# Antibody substitutions on the strands of a Geobacter DUF1902 protein

A cysteine on a β-strand, flanked in the site by aromatic, polar and acidic residues, marked the surface studied here. The target was a DUF1902 domain-containing protein from Geobacter sp., and the binder was an antibody Fv. All structures and binding effects described below were predicted by computation, not measured in a laboratory.

Target: MKDDRLVYSAEQQINDEHYCISVYCRSDGRHYAKTFLSETDIIINDGSSLEEVLRIHRDLLPLAVTSRRSREILRSPRQELQEA

Starting design: VH: QVQLQQSDAELVKPGASVKISCKASGYSFSIKQMHWVKQKPEQGLEWIGYILPYDDDIKYNEKFKGKATLTADKSSSTAYMQLNSLTSEDSAVYFCKMFAPHYWGQGTTLTVSS VL: DIVMTQSQKFMSTSLGNRVSVTCKASQNIFFNVAWFQQKPGQSPKTLIYSATNRHSGVPDRFTGSGSGTDFTLTINNVQSEDLAEYFCQQYFSTPWTFGGGTKLEIK

Folding the sequences together gives this model.
């Protein structure tokens, strides 16, 4: 993974957070997009081209973020009420 | 709120080394790329490289390979750039810079003088 | 390496006017451009990311446009505090590169 060629970098804002989309190209020409949500939660989508992985990743990333945020709200509802 | 606090200005002799620090707060340090940028008045801005502290994924601008060494200490949320074999060409302001979102440190002025 | 060209090094305008700072990439970089403002003696401040999106806290008189190779930062209703140098930067591929800058003067 560290030796794969970084071929694309972008950012996407979802709600109030920014996420980095990094796309790597392996030596065999396959691509994967990678975004860290946390140290233990990494979103990876594979494909045959930069265009394909970006389309897939940009479609799925907001859904993944929203799902995790809903779970965190249920765990800590008091923190929601304290912010204006 | 993101803050990037860099170490103080340095005045050093040619041939020495210097280590510039960038202490980050207000975000999850390990999962964001930390970039370094050189600014000279007549030469504009040059990208030096980045480090992703999570797994020490490092990319260098070829021009700075051998000149700069990037490291990170996750326990202190601090990124470092060491510059070696200093010459007057290394005199500049150096910035650390977060990516996604884009935030800049205040800069560290390095003066290399005989 | 991707070259980012800001053909205008200096621009001069009056308060209230509209100015446009341009940046041209040597190849297609899609939307992967940021714009920075640097006031004398200060660190850069991010204005625009992804070619068109305003960074948090940036006044709406700053707008970004363009894609591919041609990018524009437009400052509407120029204010005295807009005296600064403006840089574009591509973050499409390494090495990441900056435009040469455009210094805006206010008469």
């Amino acid at each position: 993974m560290k030796d794969d060629r970084l071929v694309y970098s972008a950012e996407q804002q979802i709600n109030d957070e920014h996420y980095c989309i990094s796309v790597y190209c392996r030596s065999d020409g396959r691509h994967y997009a990678k975004t860290f949500l946390s140290e233990t939660d990494i979103i990876i989508n594979d494909g045959s081209s930069l265009e394909e992985v970006l389309r897939i990743h940009r479609d799925l990333l907001p859904l993944a973020v929203t799902s995790r945020r809903s779970r965190e709200i249920l765990r800590s509802p008091r923190q929601e009420l304290q912010e204006a | 709120q993101v803050q990037l606090q860099q170490s103080d200005a340095e005045l050093v002799k040619p041939g020495a080394s210097v280590k510039i620090s960038c202490k980050a707060s207000g975000y999850s340090f390990s999962i964001k790329q930390m970039h370094w940028v050189k600014q000279k008045p007549e030469q504009g801005l040059e990208w030096i490289g980045y480090i992703l502290p999570y797994d020490d994924d490092i990319k260098y601008n070829e021009k700075f390979k051998g000149k700069a060494t990037l490291t990170a200490d996750k326990s202190s949320s601090t990124a470092y750039m060491q510059l070696n074999s200093l010459t007057s060409e290394d005199s500049a302001v150096y910035f650390c810079k977060m990516f996604a979102p884009h935030y800049w440190g205040q800069g560290t002025t390095l003066t290399v003088s005989s | 390496d991707i070259v980012m060209t800001q053909s205008q090094k200096f621009m001069s305008t009056s308060l209230g006017n509209r100015v446009s700072v341009t940046c041209k990439a040597s190849q297609n970089i899609f939307f992967n451009v940021a714009w920075f403002q640097q006031k004398p003696g200060q660190s850069p401040k991010t204005l625009i990311y992804s070619a068109t999106n305003r960074h948090s806290g940036v006044p709406d008189r700053f707008t970004g446009s363009g894609s591919g190779t041609d990018f524009t930062l437009t400052i509407n209703n120029v204010q005295s505090e807009d005296l600064a140098e403006y840089f574009c930067q591509q973050y499409f591929s390494t090495p990441w590169t900056f435009g040469g800058g455009t210094k805006l003067e206010i008469k």

Residues were numbered sequentially along each chain, not by an antibody scheme. Binder residues carry the label VH or VL.

## The VH loops and CDR-L1

Round 1 combined VH S30F/K32N/A100P with VL Y91S. VH S30 had hydrogen-bonded to target E39, and VH K32 to the backbone of target H18. VH A100 had rested on target C20, and VL Y91 on target S9 and A10. The set was predicted to destabilize the complex severely. No reliable binding arrangement emerged, and no single substitution could be blamed.

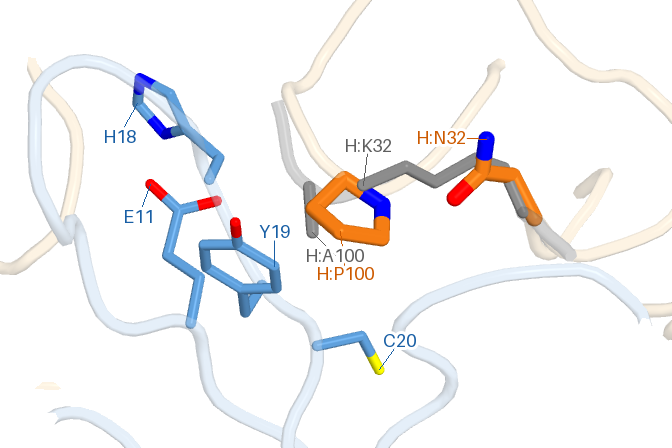
VH A100P and K32N near target E11, H18, Y19 and C20, with old side chains in gray, new ones in orange and target residues in blue. These views use one predicted model apiece and draw its polar contacts as dashes; only those that persist from model to model count as bonds in the text.

Round 2 made VH S30T alone, at the CDR-H1 serine that both touched and hydrogen-bonded to target E39. Predicted affinity was essentially unaltered. Threonine lost the packing but kept the hydrogen bond, suggesting that either small hydroxyl side chain served. The starting design remained the running best.

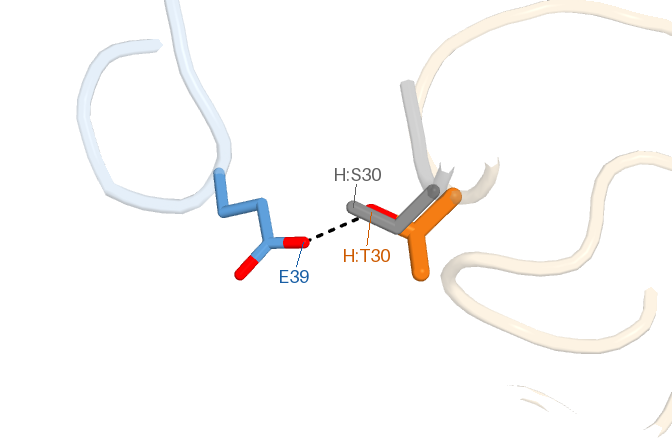
VH S30T beside target E39.

Round 3 tested VL N32Q in CDR-L1. The asparagine had packed against target Y8 and hydrogen-bonded to both Y8 and the S9 backbone. Relative to the running best, modelled binding stayed about the same. The longer amide retained the Y8 contacts but lost the S9 bond, which was apparently dispensable. It was not kept.

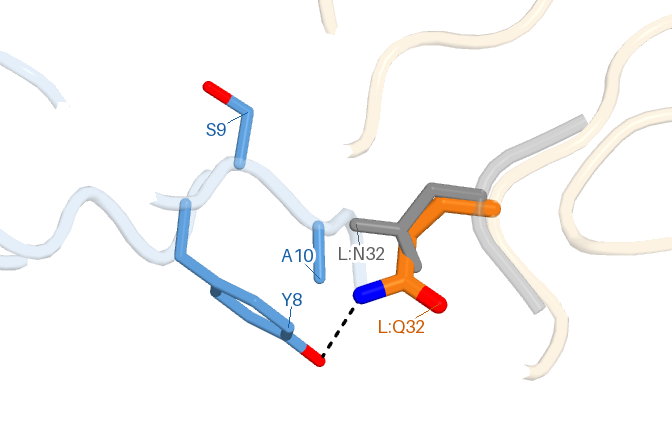
VL N32Q with target Y8, S9 and A10.

Round 4 introduced VH L52S/D56E/A100V/H102Y. The original residues had, respectively, packed on target F36, grazed K2, packed on C20 and hydrogen-bonded to E11. The variant was predicted to be a far worse binder and could not be placed on the target with confidence. As in round 1, VH A100 had been enlarged, but the accompanying changes left its role uncertain.

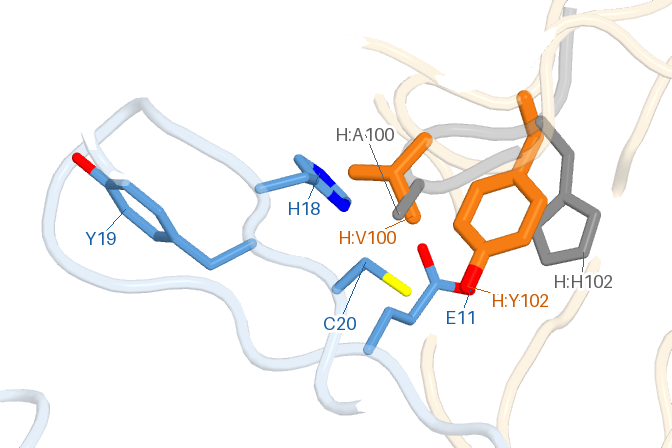
VH A100V and H102Y, laid onto the earlier design's pose, near target E11, H18, Y19 and C20.

## The strand face and its margins

Round 5 made VL F30L, replacing a CDR-L1 phenylalanine that had no stable contact with the target. The substitution was predicted to stabilize the complex and became the running best. Leucine only brushed target Y8. A smaller side chain may have fitted this margin more easily, although so light a contact did not explain the gain.

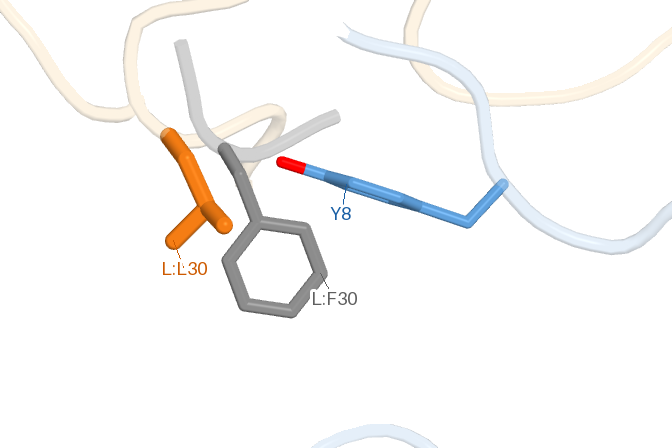
VL F30L beside target Y8.

Round 6 tested VH F99V in CDR-H3, where the ring had lain across target S9, A10, E11 and C20. Predicted affinity was compromised, and the variant was dropped. Valine made no lasting contact, although VL L30 now packed on target Y8. The short side chain probably could not cover the patch that the ring had spanned.

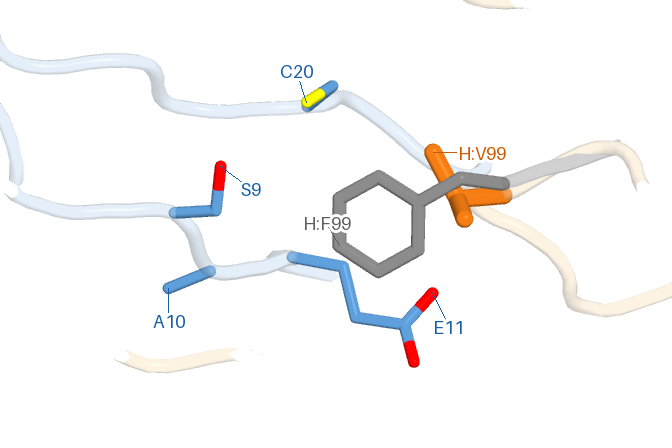
VH F99V with target S9, A10, E11 and C20.

Round 7 made VH D57Y in CDR-H2. The aspartate had touched target K2 and hydrogen-bonded to target Y24. Computed binding deteriorated relative to the running best, which stood. Tyrosine packed on Y24 but lost both earlier contacts, suggesting that a compact carboxylate suited a hydroxyl and a nearby lysine better than a ring did.

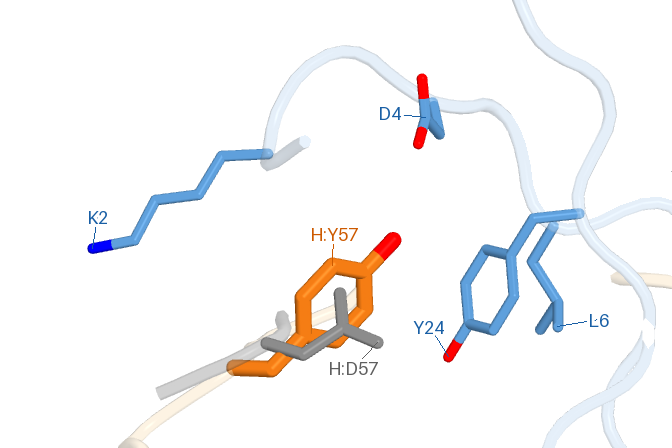
VH D57Y among target K2, D4, L6 and Y24.

Round 8 tested VL W96F in CDR-L3, where tryptophan had made only marginal contact with target S9 in the running best. The result was a better predicted binder, and it was carried forward with VL F30L. Phenylalanine packed on S9, while VH F99 lost its contact with that serine. The smaller ring plausibly settled against the strand more readily.

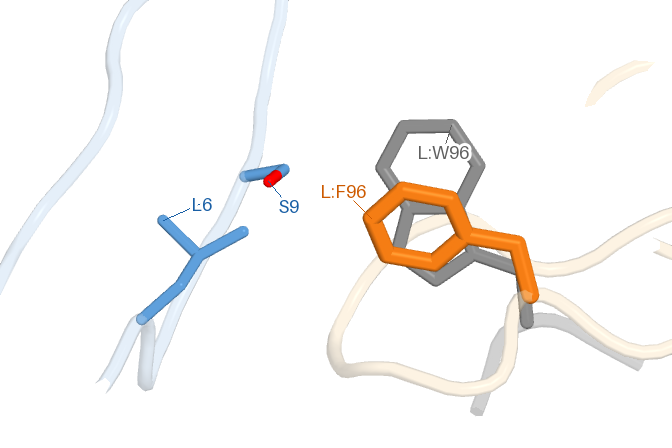
VL W96F near target L6 and S9.

Round 9 made VL H55F, at a CDR-L2 position without consistent target contact. The modelled stability of the complex was about unchanged. Phenylalanine just reached target H18. VH F99 shifted from target A10 toward E11, and VL Y49 and Y91 gained packing, with no evident net benefit. The histidine was retained.

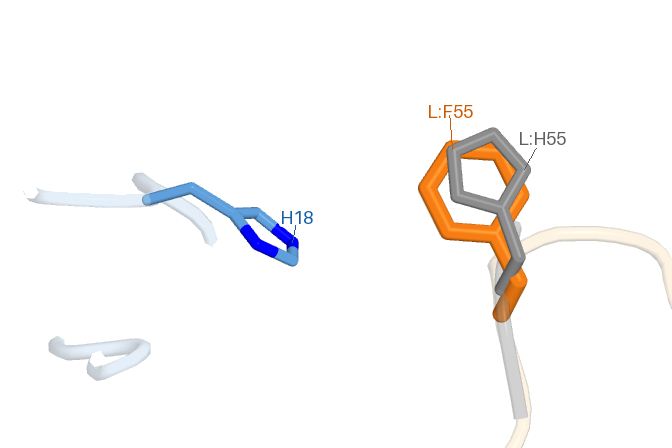
VL H55F beside target H18.

## CDR-L3 and the neighbouring VH loops

Round 10 tested VL Y91F, removing the hydroxyl from a tyrosine that had packed on target A10. Predicted affinity was heavily compromised, and the substitution was discarded. Phenylalanine lost the A10 packing and formed a backbone-to-backbone hydrogen bond with target S9. The hydroxyl may have helped position the ring, but the contacts did not account for so large a loss.

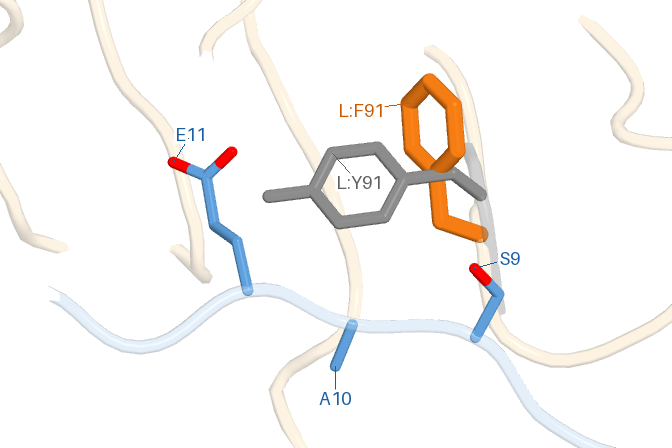
VL Y91F with target S9, A10 and E11.

Round 11 made VL F92V. The phenylalanine had packed on target Y8 while its backbone paired with that of target S9. Predicted binding persisted at about the level of the running best, which was retained. Valine preserved both interactions, so a ring appeared unnecessary here.

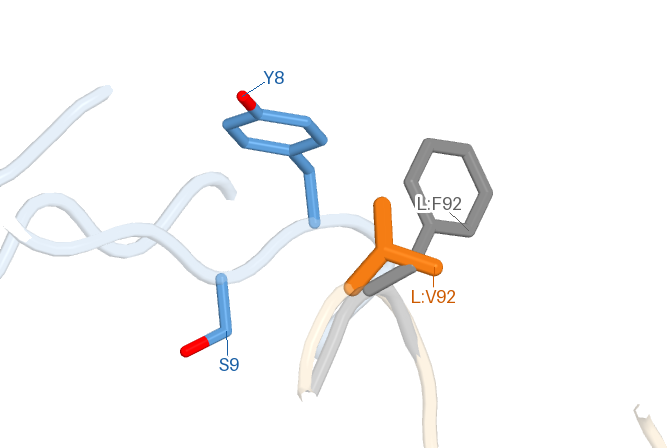
VL F92V with target Y8 and S9.

Round 12 tested VH F99R, replacing the ring then resting on target A10 and C20. The variant was a worse binder in the prediction and was not kept. Arginine hydrogen-bonded to target S9, and both packed on E11 and formed a salt bridge with it. It left A10 and C20, however, and VH K59 lost contact with target L6. The polar gains apparently did not repay the lost nonpolar packing.

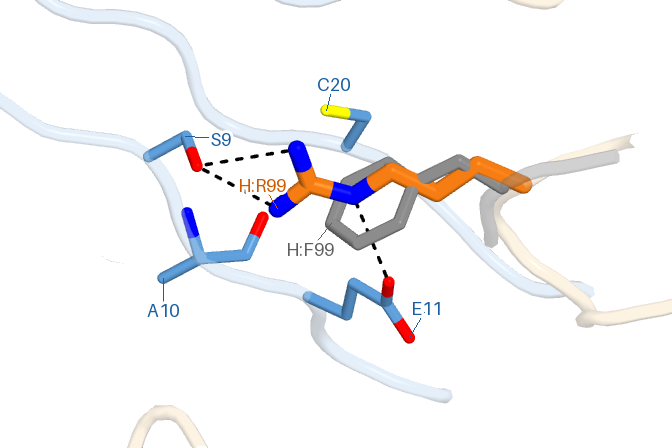
VH F99R with target S9, A10, E11 and C20.

Round 13 combined VH D55F/D56E/A100R with VL N32S. VH D55 had formed a salt bridge with target K34, VH D56 had skimmed K2, and VH A100 had packed on E11 and C20. VL N32 had engaged target Y8 and the S9 backbone. The combination was predicted to destabilize the complex greatly and yielded no dependable pose. Crowding at VH 100 and loss of the salt bridge were both plausible causes, but neither was isolated.

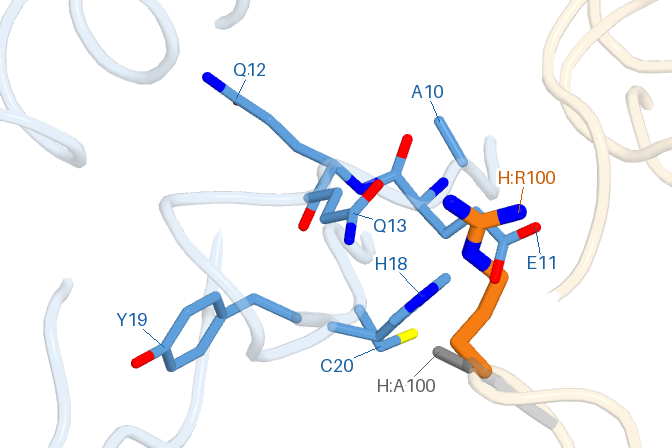
VH A100R, laid onto the earlier design's pose, near target A10, E11, Q13, H18 and C20.

Round 14 made VH F99I, again replacing the ring on target A10 and C20. Computed affinity fell sharply, and the running best stood. Isoleucine made only glancing contact with target S9, and VH K59 again left target L6. Together with valine and arginine, this suggested that the patch needed the breadth of a flat ring, not hydrophobicity or length alone.

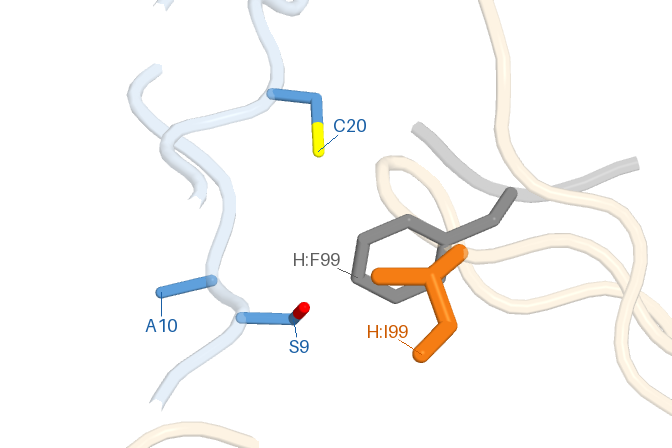
VH F99I with target S9, A10 and C20.

Round 15 combined VH S30T/L52R/H102E with VL F92Y. VH S30 and H102 had hydrogen-bonded to target E39 and E11, respectively, and VH L52 had packed on F36. VL F92 had engaged target Y8 and the S9 backbone. Predicted binding improved over the running best, and the whole set was adopted.

VH R52 kept the F36 packing and added a hydrogen bond to target Y24. VH T30 kept the E39 bond, and VL Y92 preserved its predecessor's contacts. Elsewhere, VH Q33 gained a hydrogen bond to target S22, VH Y54 gained one to the E39 backbone, and VH D57 packed on Y24. These additions may have outweighed two like-charge pairings, VH R52 near target K34 and VH E102 near target E11. No substitution could be credited individually, and VH S30T alone had made little difference.

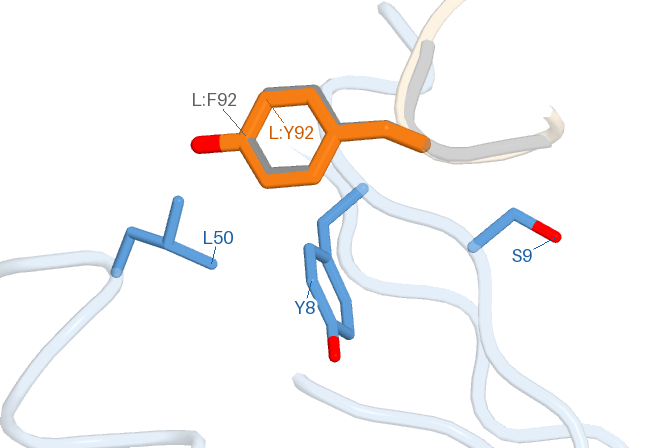
VL F92Y with target Y8, S9 and L50.

## The assembled interface

The overall best design carried VH S30T/L52R/H102E and VL F30L/F92Y/W96F. It had a confidently modelled interface and was predicted to bind far better than the starting design.

Final design: VH: QVQLQQSDAELVKPGASVKISCKASGYSFTIKQMHWVKQKPEQGLEWIGYIRPYDDDIKYNEKFKGKATLTADKSSSTAYMQLNSLTSEDSAVYFCKMFAPEYWGQGTTLTVSS VL: DIVMTQSQKFMSTSLGNRVSVTCKASQNILFNVAWFQQKPGQSPKTLIYSATNRHSGVPDRFTGSGSGTDFTLTINNVQSEDLAEYFCQQYYSTPFTFGGGTKLEIK

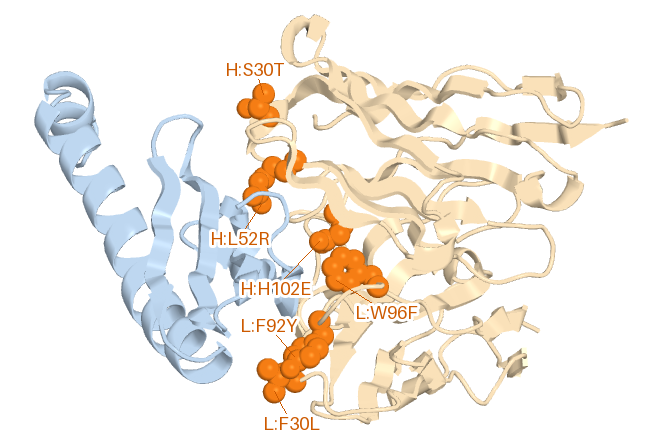
The whole final complex, with the target in pale blue, the binder in pale orange and side chains that differ from the start as orange spheres.

## What the predictions favored

On the target strand from Y8 to E11 and the adjacent C20, the predictions favored phenylalanine at VH 99, tyrosine at VL 91 and phenylalanine rather than tryptophan at VL 96. Beside target Y8, they preferred leucine to phenylalanine at VL 30, and tolerated either amide at VL 32 and valine or a ring at VL 92.

The rest of the favored interface mixed polar contacts with packing. It had aspartate at VH 57 for target Y24, serine or threonine at VH 30 for E39, and VH I31, R52 and Y54 against F36. It also retained the salt bridge from VH D55 to target K34, though this was never tested alone.

The predictions argued against valine, isoleucine or arginine at VH 99, phenylalanine at VL 91 and tyrosine at VH 57. Keeping alanine at VH 100 also seemed prudent, since every variant that enlarged it lost a reliable pose, although always alongside other substitutions.